Interviewer: The target is a BPTI/Kunitz inhibitor domain-containing protein from Trichostrongylus colubriformis.

Target sequence: MMKLLPVLALVIAFQGTEAGRDTSCSAPADIGSQKCDAKPSIRYYYDPSRFDCFPFKYNGCGGNGNNHLKFSECRQRCAPADAFTCPGGVTREMGNCHQKSDCLPGSTCMMGYMYGKCCDDIATAQAQNLDCGGKMIVKVDGEEDWRQGLDYLGISCNDAFCPHGSECRENGVYAFCCK

Starting minibinder: MTLEELQELYSTLKGDFEELKEELRIAKKSGAPEKVKKFYRQMLESVEDHMFKVQRAIAAEEERQAAA

Predicted structure:
């Protein structure tokens, strides 16, 4: 309780200070030059419409500044504090919540650290439907320990982000990999 | 916010982040339901993003003070 009061007040006051985020975060993902001696690799870009970072296969040369080596680096540079409380970022009511009754019918208050966001129940269920047809969903790897075990999610199978030997699928909100 | 206030906020967030990581570790070891583990991961993502925002504010304030 006492820890949350100072943090809540600071978060509220802090919402007007988004000006420090990297402007390259608005650039579209760019796979770079097809003629490139460098080895292709998986990189991450920020999608403003989803308020989150997603993997894509980068050719190795060229492109733009919305190209990050790690998922955590992309979020550190680009993601706002409240972006990931609604799965997919597809449906968001304005304002914050602390309990379900703060949200319109058909929405649920999904709590983050300090406050929640009202998330559409149908859109949330669609985003969370990661059906691999009996195969196993690919999880995040190569990041910090607590992130290992998160689902490895992309925007589109066209981003070619799935590891070799896995099959890419889409559920209308995310792309994901099945192996 | 002053630099000191930002640093105190960061320290509080870091402490909560470490506590939540431990809660997730315990949940994994005890075989807690996926809903419980998902809740801790969701909280961890939220705290981490707040920490990043505060880090950016600290860097901006330090740069502002150095320029004065």
């Amino acid at each position: 309780m006492m820890k949350l009061l100072p943090v809540l007040a600071l978060v509220i006051a802090f919402q007007g200070t988004e000006a420090g985020r990297d402007t390259s975060c608005s650039a579209p993902a760019d796979i770079g030059s097809q003629k490139c001696d460098a080895k292709p690799s998986i990189r991450y870009y920020y999608d403003p419409s989803r308020f989150d970072c997603f993997p894509f296969k980068y050719n190795g040369c060229g492109g733009n500044g919305n190209n990050h080596l790690k998922f955590s680096e992309c979020r550190q540079r680009c993601a706002p504090a409240d972006a990931f409380t609604c799965p997919g970022g597809v449906t968001r009511e304005m304002g914050n919540c602390h309990q379900k009754s703060d949200c319109l019918p058909g929405s649920t208050c999904m709590m983050g650290y300090m406050y929640g966001k009202c998330c559409d129940d149908i859109a949330t269920a669609q985003a969370q439907n990661l059906d691999c047809g009996g195969k196993m969903i690919v999880k995040v790897d190569g990041e910090e320990d607590w992130r290992q075990g998160l689902d490895y999610l992309g925007i589109s199978c066209n981003d070619a982000f799935c590891p070799h030997g896995s099959e890419c699928r889409e559920n209308g909100v995310y792309a994901f990999c099945c192996k | 916010m002053t630099l000191e206030e930002l640093q105190e906020l960061y320290s509080t967030l870091k402490g909560d982040f470490e506590e939540l990581k431990e809660e997730l570790r315990i949940a994994k070891k005890s075989g807690a339901p996926e809903k419980v583990k998902k809740f801790y991961r969701q909280m961890l993502e939220s705290v981490e993003d707040h920490m990043f925002k505060v880090q950016r504010a600290i860097a901006a304030e330090e740069e502002r003070q150095a320029a004065a």

Designer: All structures and binding effects here are computed predictions rather than measurements.

Interviewer: Leu24, in the binder's first helix, only grazes target Trp146. Would Leu24Ser bind better or worse than its parent, the starting design?

Designer: About the same, by prediction, so the parent stays. Serine makes no lasting target contact, while binder Lys28 gains a hydrogen bond to the backbone of target Trp146. The leucine probably contributes little.

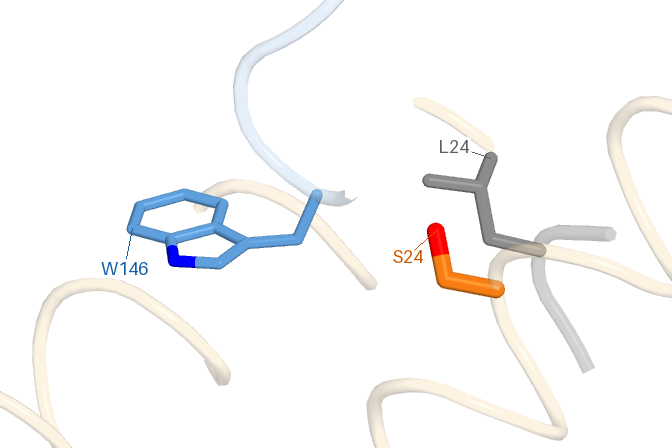
Leu24Ser beside target Trp146, with the old side chain gray, the new one orange and target residues blue. Here and below, any dashes link polar atoms that lie close in one sampled model; a bond that most other predictions lack is treated as absent in the text.

Interviewer: Binder Asp49, in the second helix, forms a salt bridge with target Arg75 and touches Ala81. With Asp49Glu, is binding predicted to drop?

Designer: No, it is predicted to stay level, and aspartate remains. Glutamate keeps the bridge, and binder Glu45 and Glu48 also engage target Arg75. Approaching the negative charge of target Asp82 may offset those gains.

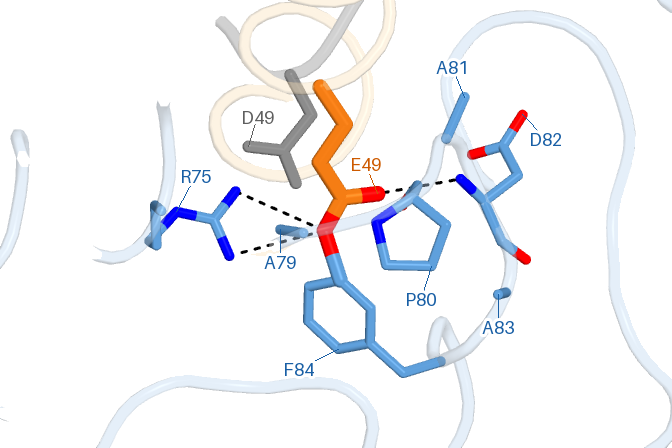
Asp49Glu with target Arg75, Ala81 and Asp82.

Interviewer: Further along, binder Lys53 touches target Phe14 and Ala81, hydrogen-bonds to Phe14's backbone and pairs with Glu18. Does Lys53Ala strengthen or weaken binding?

Designer: It is predicted to strengthen it, and this mutant becomes the parent. Alanine keeps both packing contacts without the polar ones, and binder His50 gains a hydrogen bond to target Ala81's backbone. A small nonpolar group may fit these hydrophobic neighbours better.

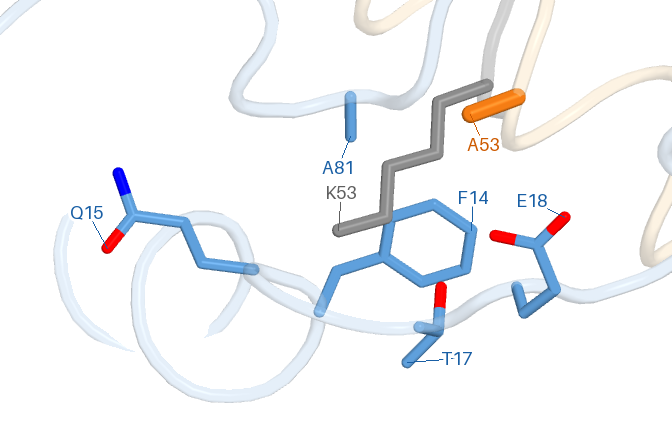
Lys53Ala with target Phe14, Glu18 and Ala81.

Interviewer: Earlier in that helix, Gln42 rests on target Phe84 and hydrogen-bonds to Met111's backbone. Is binding diminished in Gln42Leu?

Designer: No, predicted binding is about the same, and the parent stands. Leucine loses the hydrogen bond and only brushes target Phe84 and Met110, suggesting that the bond is dispensable.

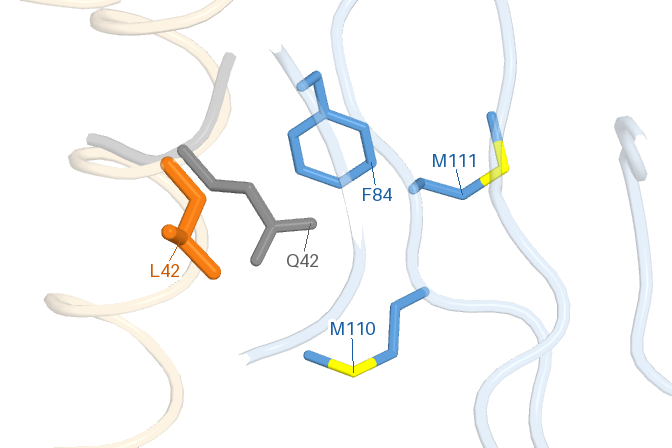
Gln42Leu with target Phe84, Met110 and Met111.

Interviewer: Besides its hydrogen bond, binder His50 contacts target Ala81 and Tyr115. Does His50Tyr reduce binding?

Designer: No, modelled binding increases, and the mutation carries forward. Tyrosine lies against target Phe14, Ala81, Tyr113 and Met114. This largely hydrophobic patch plausibly prefers a less polar residue than histidine, even though the hydrogen bond and some contacts elsewhere disappear.

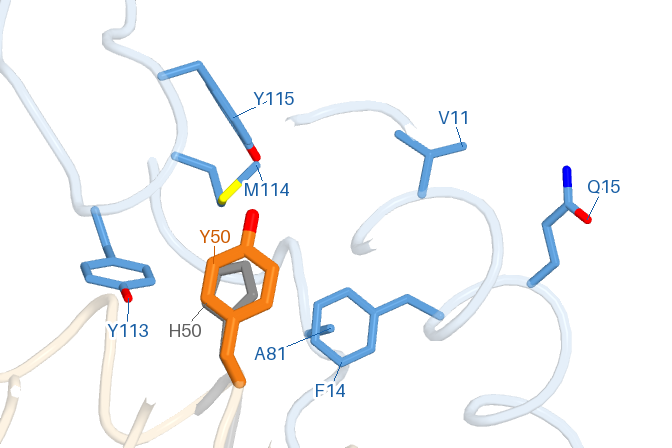
His50Tyr with target Phe14, Ala81, Tyr113 and Met114.

Interviewer: Late in the binder's second helix, Arg56 touches target Gly20 and Arg21 and hydrogen-bonds to the backbones of Gln76 and Ala79. How does Arg56Tyr affect the favourability of binding?

Designer: It goes down in the prediction, so arginine stays. Tyrosine meets target Ala19, Gly20 and Gln76, keeping the Gln76 bond but losing the one to Ala79. It probably cannot replace arginine's multiple hydrogen-bond donors.

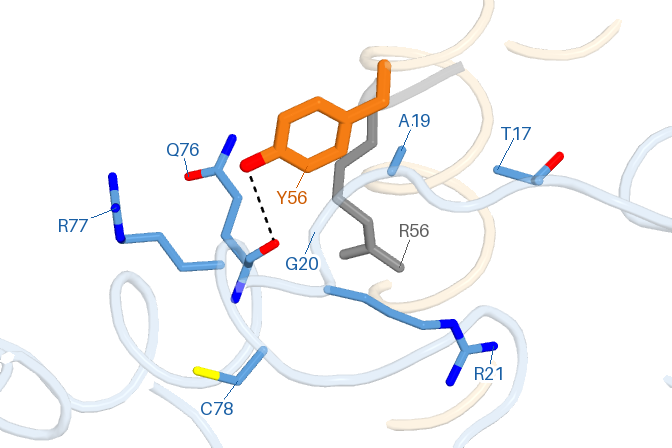
Arg56Tyr with target Ala19, Gly20, Arg21 and Gln76.

Interviewer: Binder Tyr50 sits among target Phe14, Ala81, Tyr113 and Met114. Would Tyr50Val bind better or worse than the parent?

Designer: Neither; computed binding is similar, and tyrosine is retained. Valine touches only target Met114, so hydrophobic character may matter more here than a large ring.

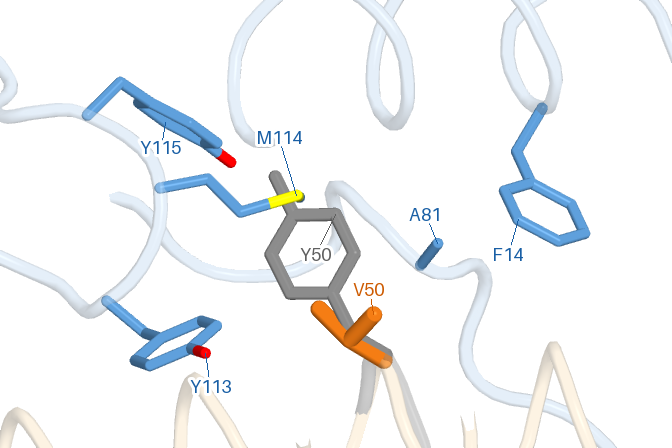
Tyr50Val with target Phe14, Ala81, Tyr113 and Met114.

Interviewer: On the same binder helix, Phe52 leans against target Arg75 and Gln76. Suppose Phe52Asn is introduced. Is binding predicted to drop?

Designer: No, it is predicted to rise, making this the parent. Asparagine touches only target Gln76, to which binder Gln55 loses its hydrogen bond. Gains elsewhere include a salt bridge from binder Glu45 to target Arg147. A small polar residue may suit these polar neighbours, though the benefit could be indirect.

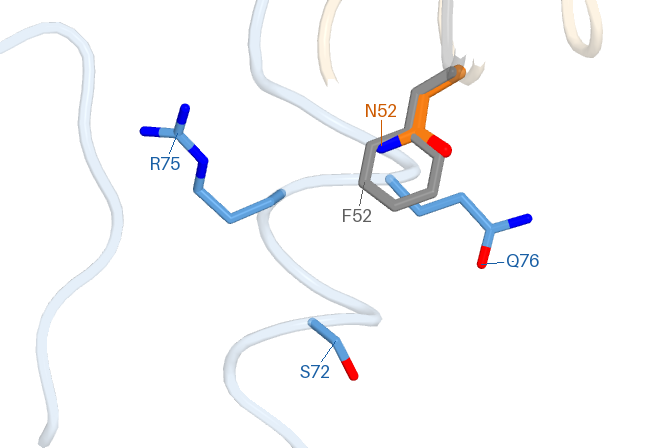
Phe52Asn with target Ser72, Arg75 and Gln76.

Interviewer: Binder Asp49 still pairs with target Arg75 and touches Ala81. Is Asp49Thr expected to strengthen or weaken binding?

Designer: It is expected to weaken it, so aspartate stays. Threonine contacts target Ala81 and Ala83, but the salt bridge disappears, as does binder Glu45's. Since glutamate is tolerated, negative charge seems to be what counts.

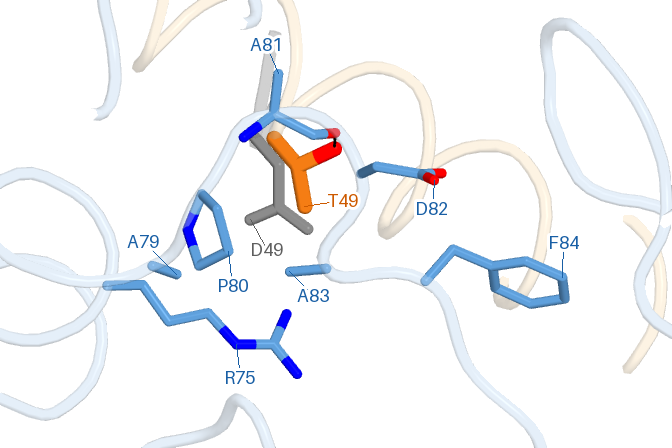
Asp49Thr with target Arg75, Ala81 and Ala83.

Interviewer: Binder Gln42 still meets target Phe84 and the Met111 backbone. Is binding diminished in Gln42Met?

Designer: No, it is essentially unchanged in the model, and glutamine remains. Methionine lies against target Phe84 and Met110 without the hydrogen bond. As with leucine, that bond appears optional.

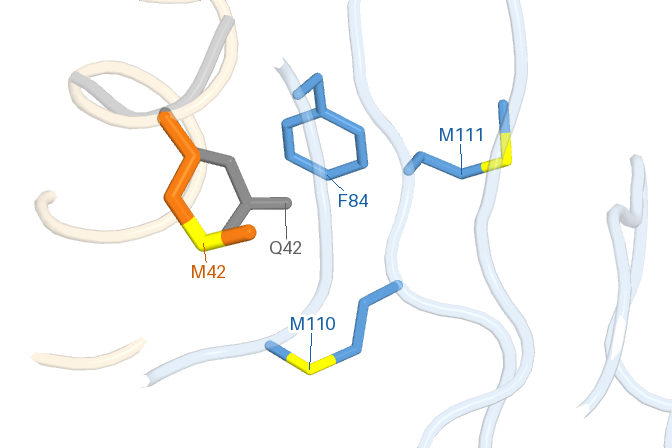
Gln42Met with target Phe84, Met110 and Met111.

Interviewer: Next door, binder Arg41 hydrogen-bonds to target Gln148's backbone and touches Gly149 and Leu150. Does Arg41His reduce binding?

Designer: No, predicted binding holds, and the parent is unchanged. Histidine contacts target Trp146 and Leu150 and bonds to Trp146's backbone, while binder Lys28 takes up the bond to target Gln148. These exchanges may balance out.

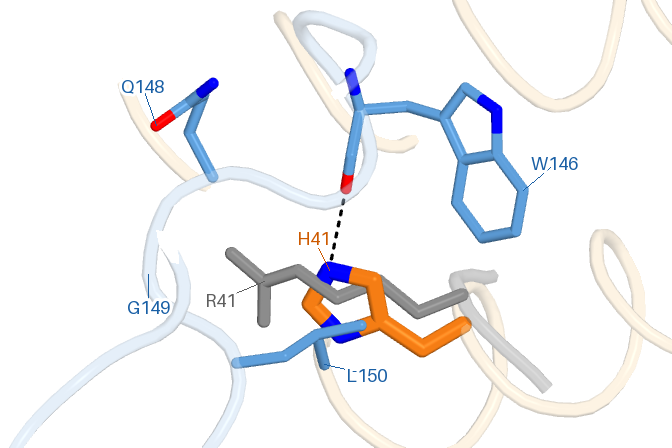
Arg41His with target Trp146, Gln148, Gly149 and Leu150.

Interviewer: In this parent, binder Tyr50 contacts target Leu10, Ala81, Tyr113 and Met114. What does Tyr50Phe do to the favourability of binding?

Designer: It is predicted to be unaffected, so tyrosine stays. Phenylalanine keeps target Ala81, Tyr113 and Met114, trading Leu10 for Phe14 and Tyr115. The hydroxyl seems unnecessary, which agrees with the valine mutant.

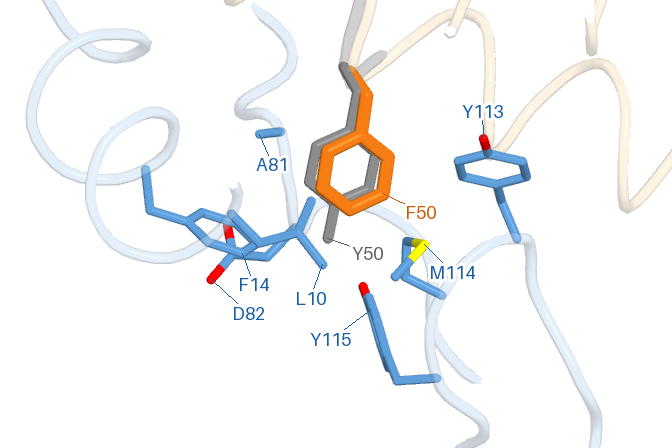
Tyr50Phe with target Leu10, Phe14, Ala81, Tyr113, Met114 and Tyr115.

Interviewer: In the binder's first helix, Thr12 touches target Leu5. Would Thr12Arg bind better or worse than the parent?

Designer: Neither; modelled binding is about the same, and threonine remains. Arginine touches the same leucine, apparently finding no partner for its charge.

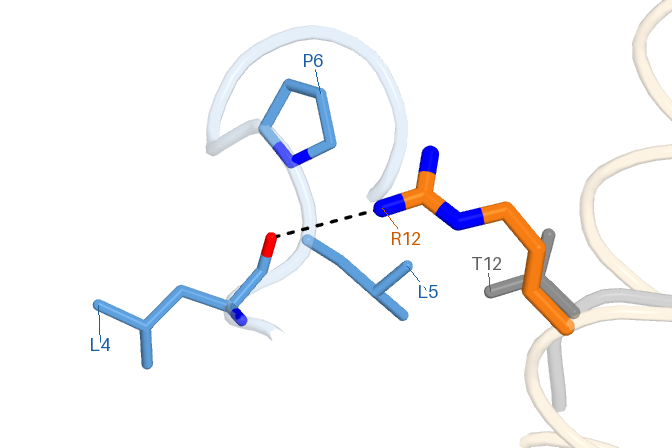
Thr12Arg with target Leu4, Leu5 and Pro6.

Interviewer: Binder Ser46, in the second helix, sits against target Phe84, Gly112 and Tyr113 and hydrogen-bonds to Tyr113's backbone. With Ser46Val, is binding predicted to drop?

Designer: Yes, it is predicted to drop sharply, so serine stays. Valine still touches target Phe84 and Tyr113 but loses Gly112 and the hydrogen bond, and contacts along the binder's first helix shift. Its branched side chain has no hydroxyl and is probably too bulky this close to the target loop.

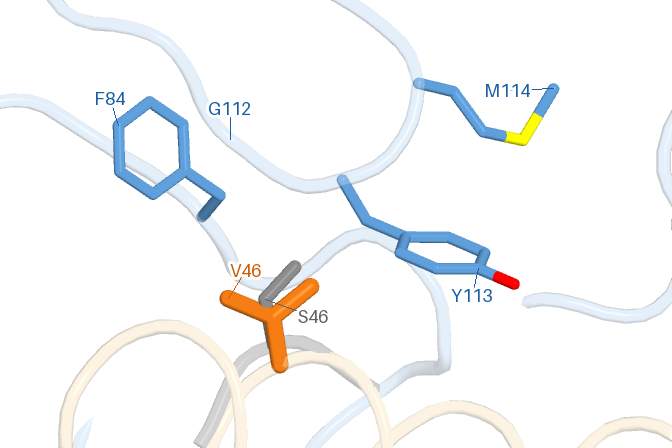
Ser46Val with target Phe84, Gly112 and Tyr113.

Interviewer: Binder Arg56 now forms a salt bridge with target Glu18, alongside its contacts with Gly20 and Arg21 and its bonds to Gln76 and Ala79. Does Arg56Gln strengthen or weaken binding?

Designer: It is predicted to weaken it, and the parent stands. Glutamine keeps only the bond to target Gln76's backbone. Together with the tyrosine mutant, this suggests that the site favours arginine's reach, charge and multiple donors.

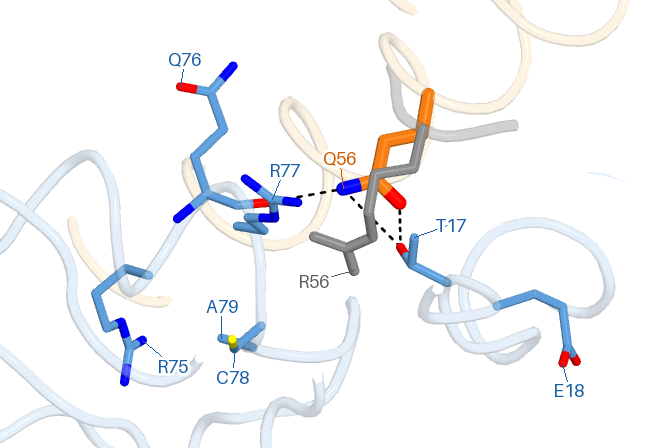
Arg56Gln with target Glu18, Gln76 and Ala79.

Interviewer: Which design is best overall?

Designer: The one carrying Lys53Ala, His50Tyr and Phe52Asn. It is predicted to bind far better than the starting design, with a confidently modelled interface.

Final sequence: MTLEELQELYSTLKGDFEELKEELRIAKKSGAPEKVKKFYRQMLESVEDYMNAVQRAIAAEEERQAAA

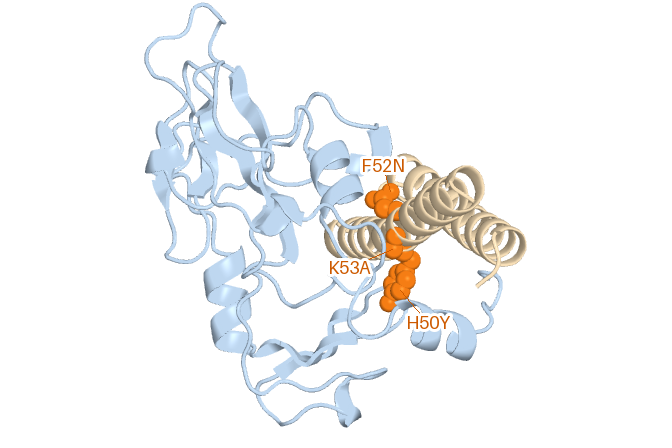
The final complex, with the target pale blue, the binder pale orange and the side chains that differ from the start as orange spheres.

Interviewer: What does this target want from a binder?

Designer: The predictions favour an interface built mainly on the binder's second helix. They favour a small hydrogen-bonding serine at 46 against target Tyr113, a negative charge at 49 facing target Arg75, and arginine at 56 to reach target Glu18 and the Gln76 and Ala79 backbones. They also prefer a hydrophobic residue at 50, a small polar one at 52 and a small nonpolar one at 53.

Binder Leu13, Asp16, Met43 and Val47 also contact target Tyr113, and binder Phe17 and Leu44 meet target Trp146, though no mutant tests them. Binder positions 12, 24, 41 and 42 tolerate the substitutions tried. The predictions argue against removing the charge at 49, replacing arginine at 56 and, above all, putting a branched nonpolar side chain such as valine at 46.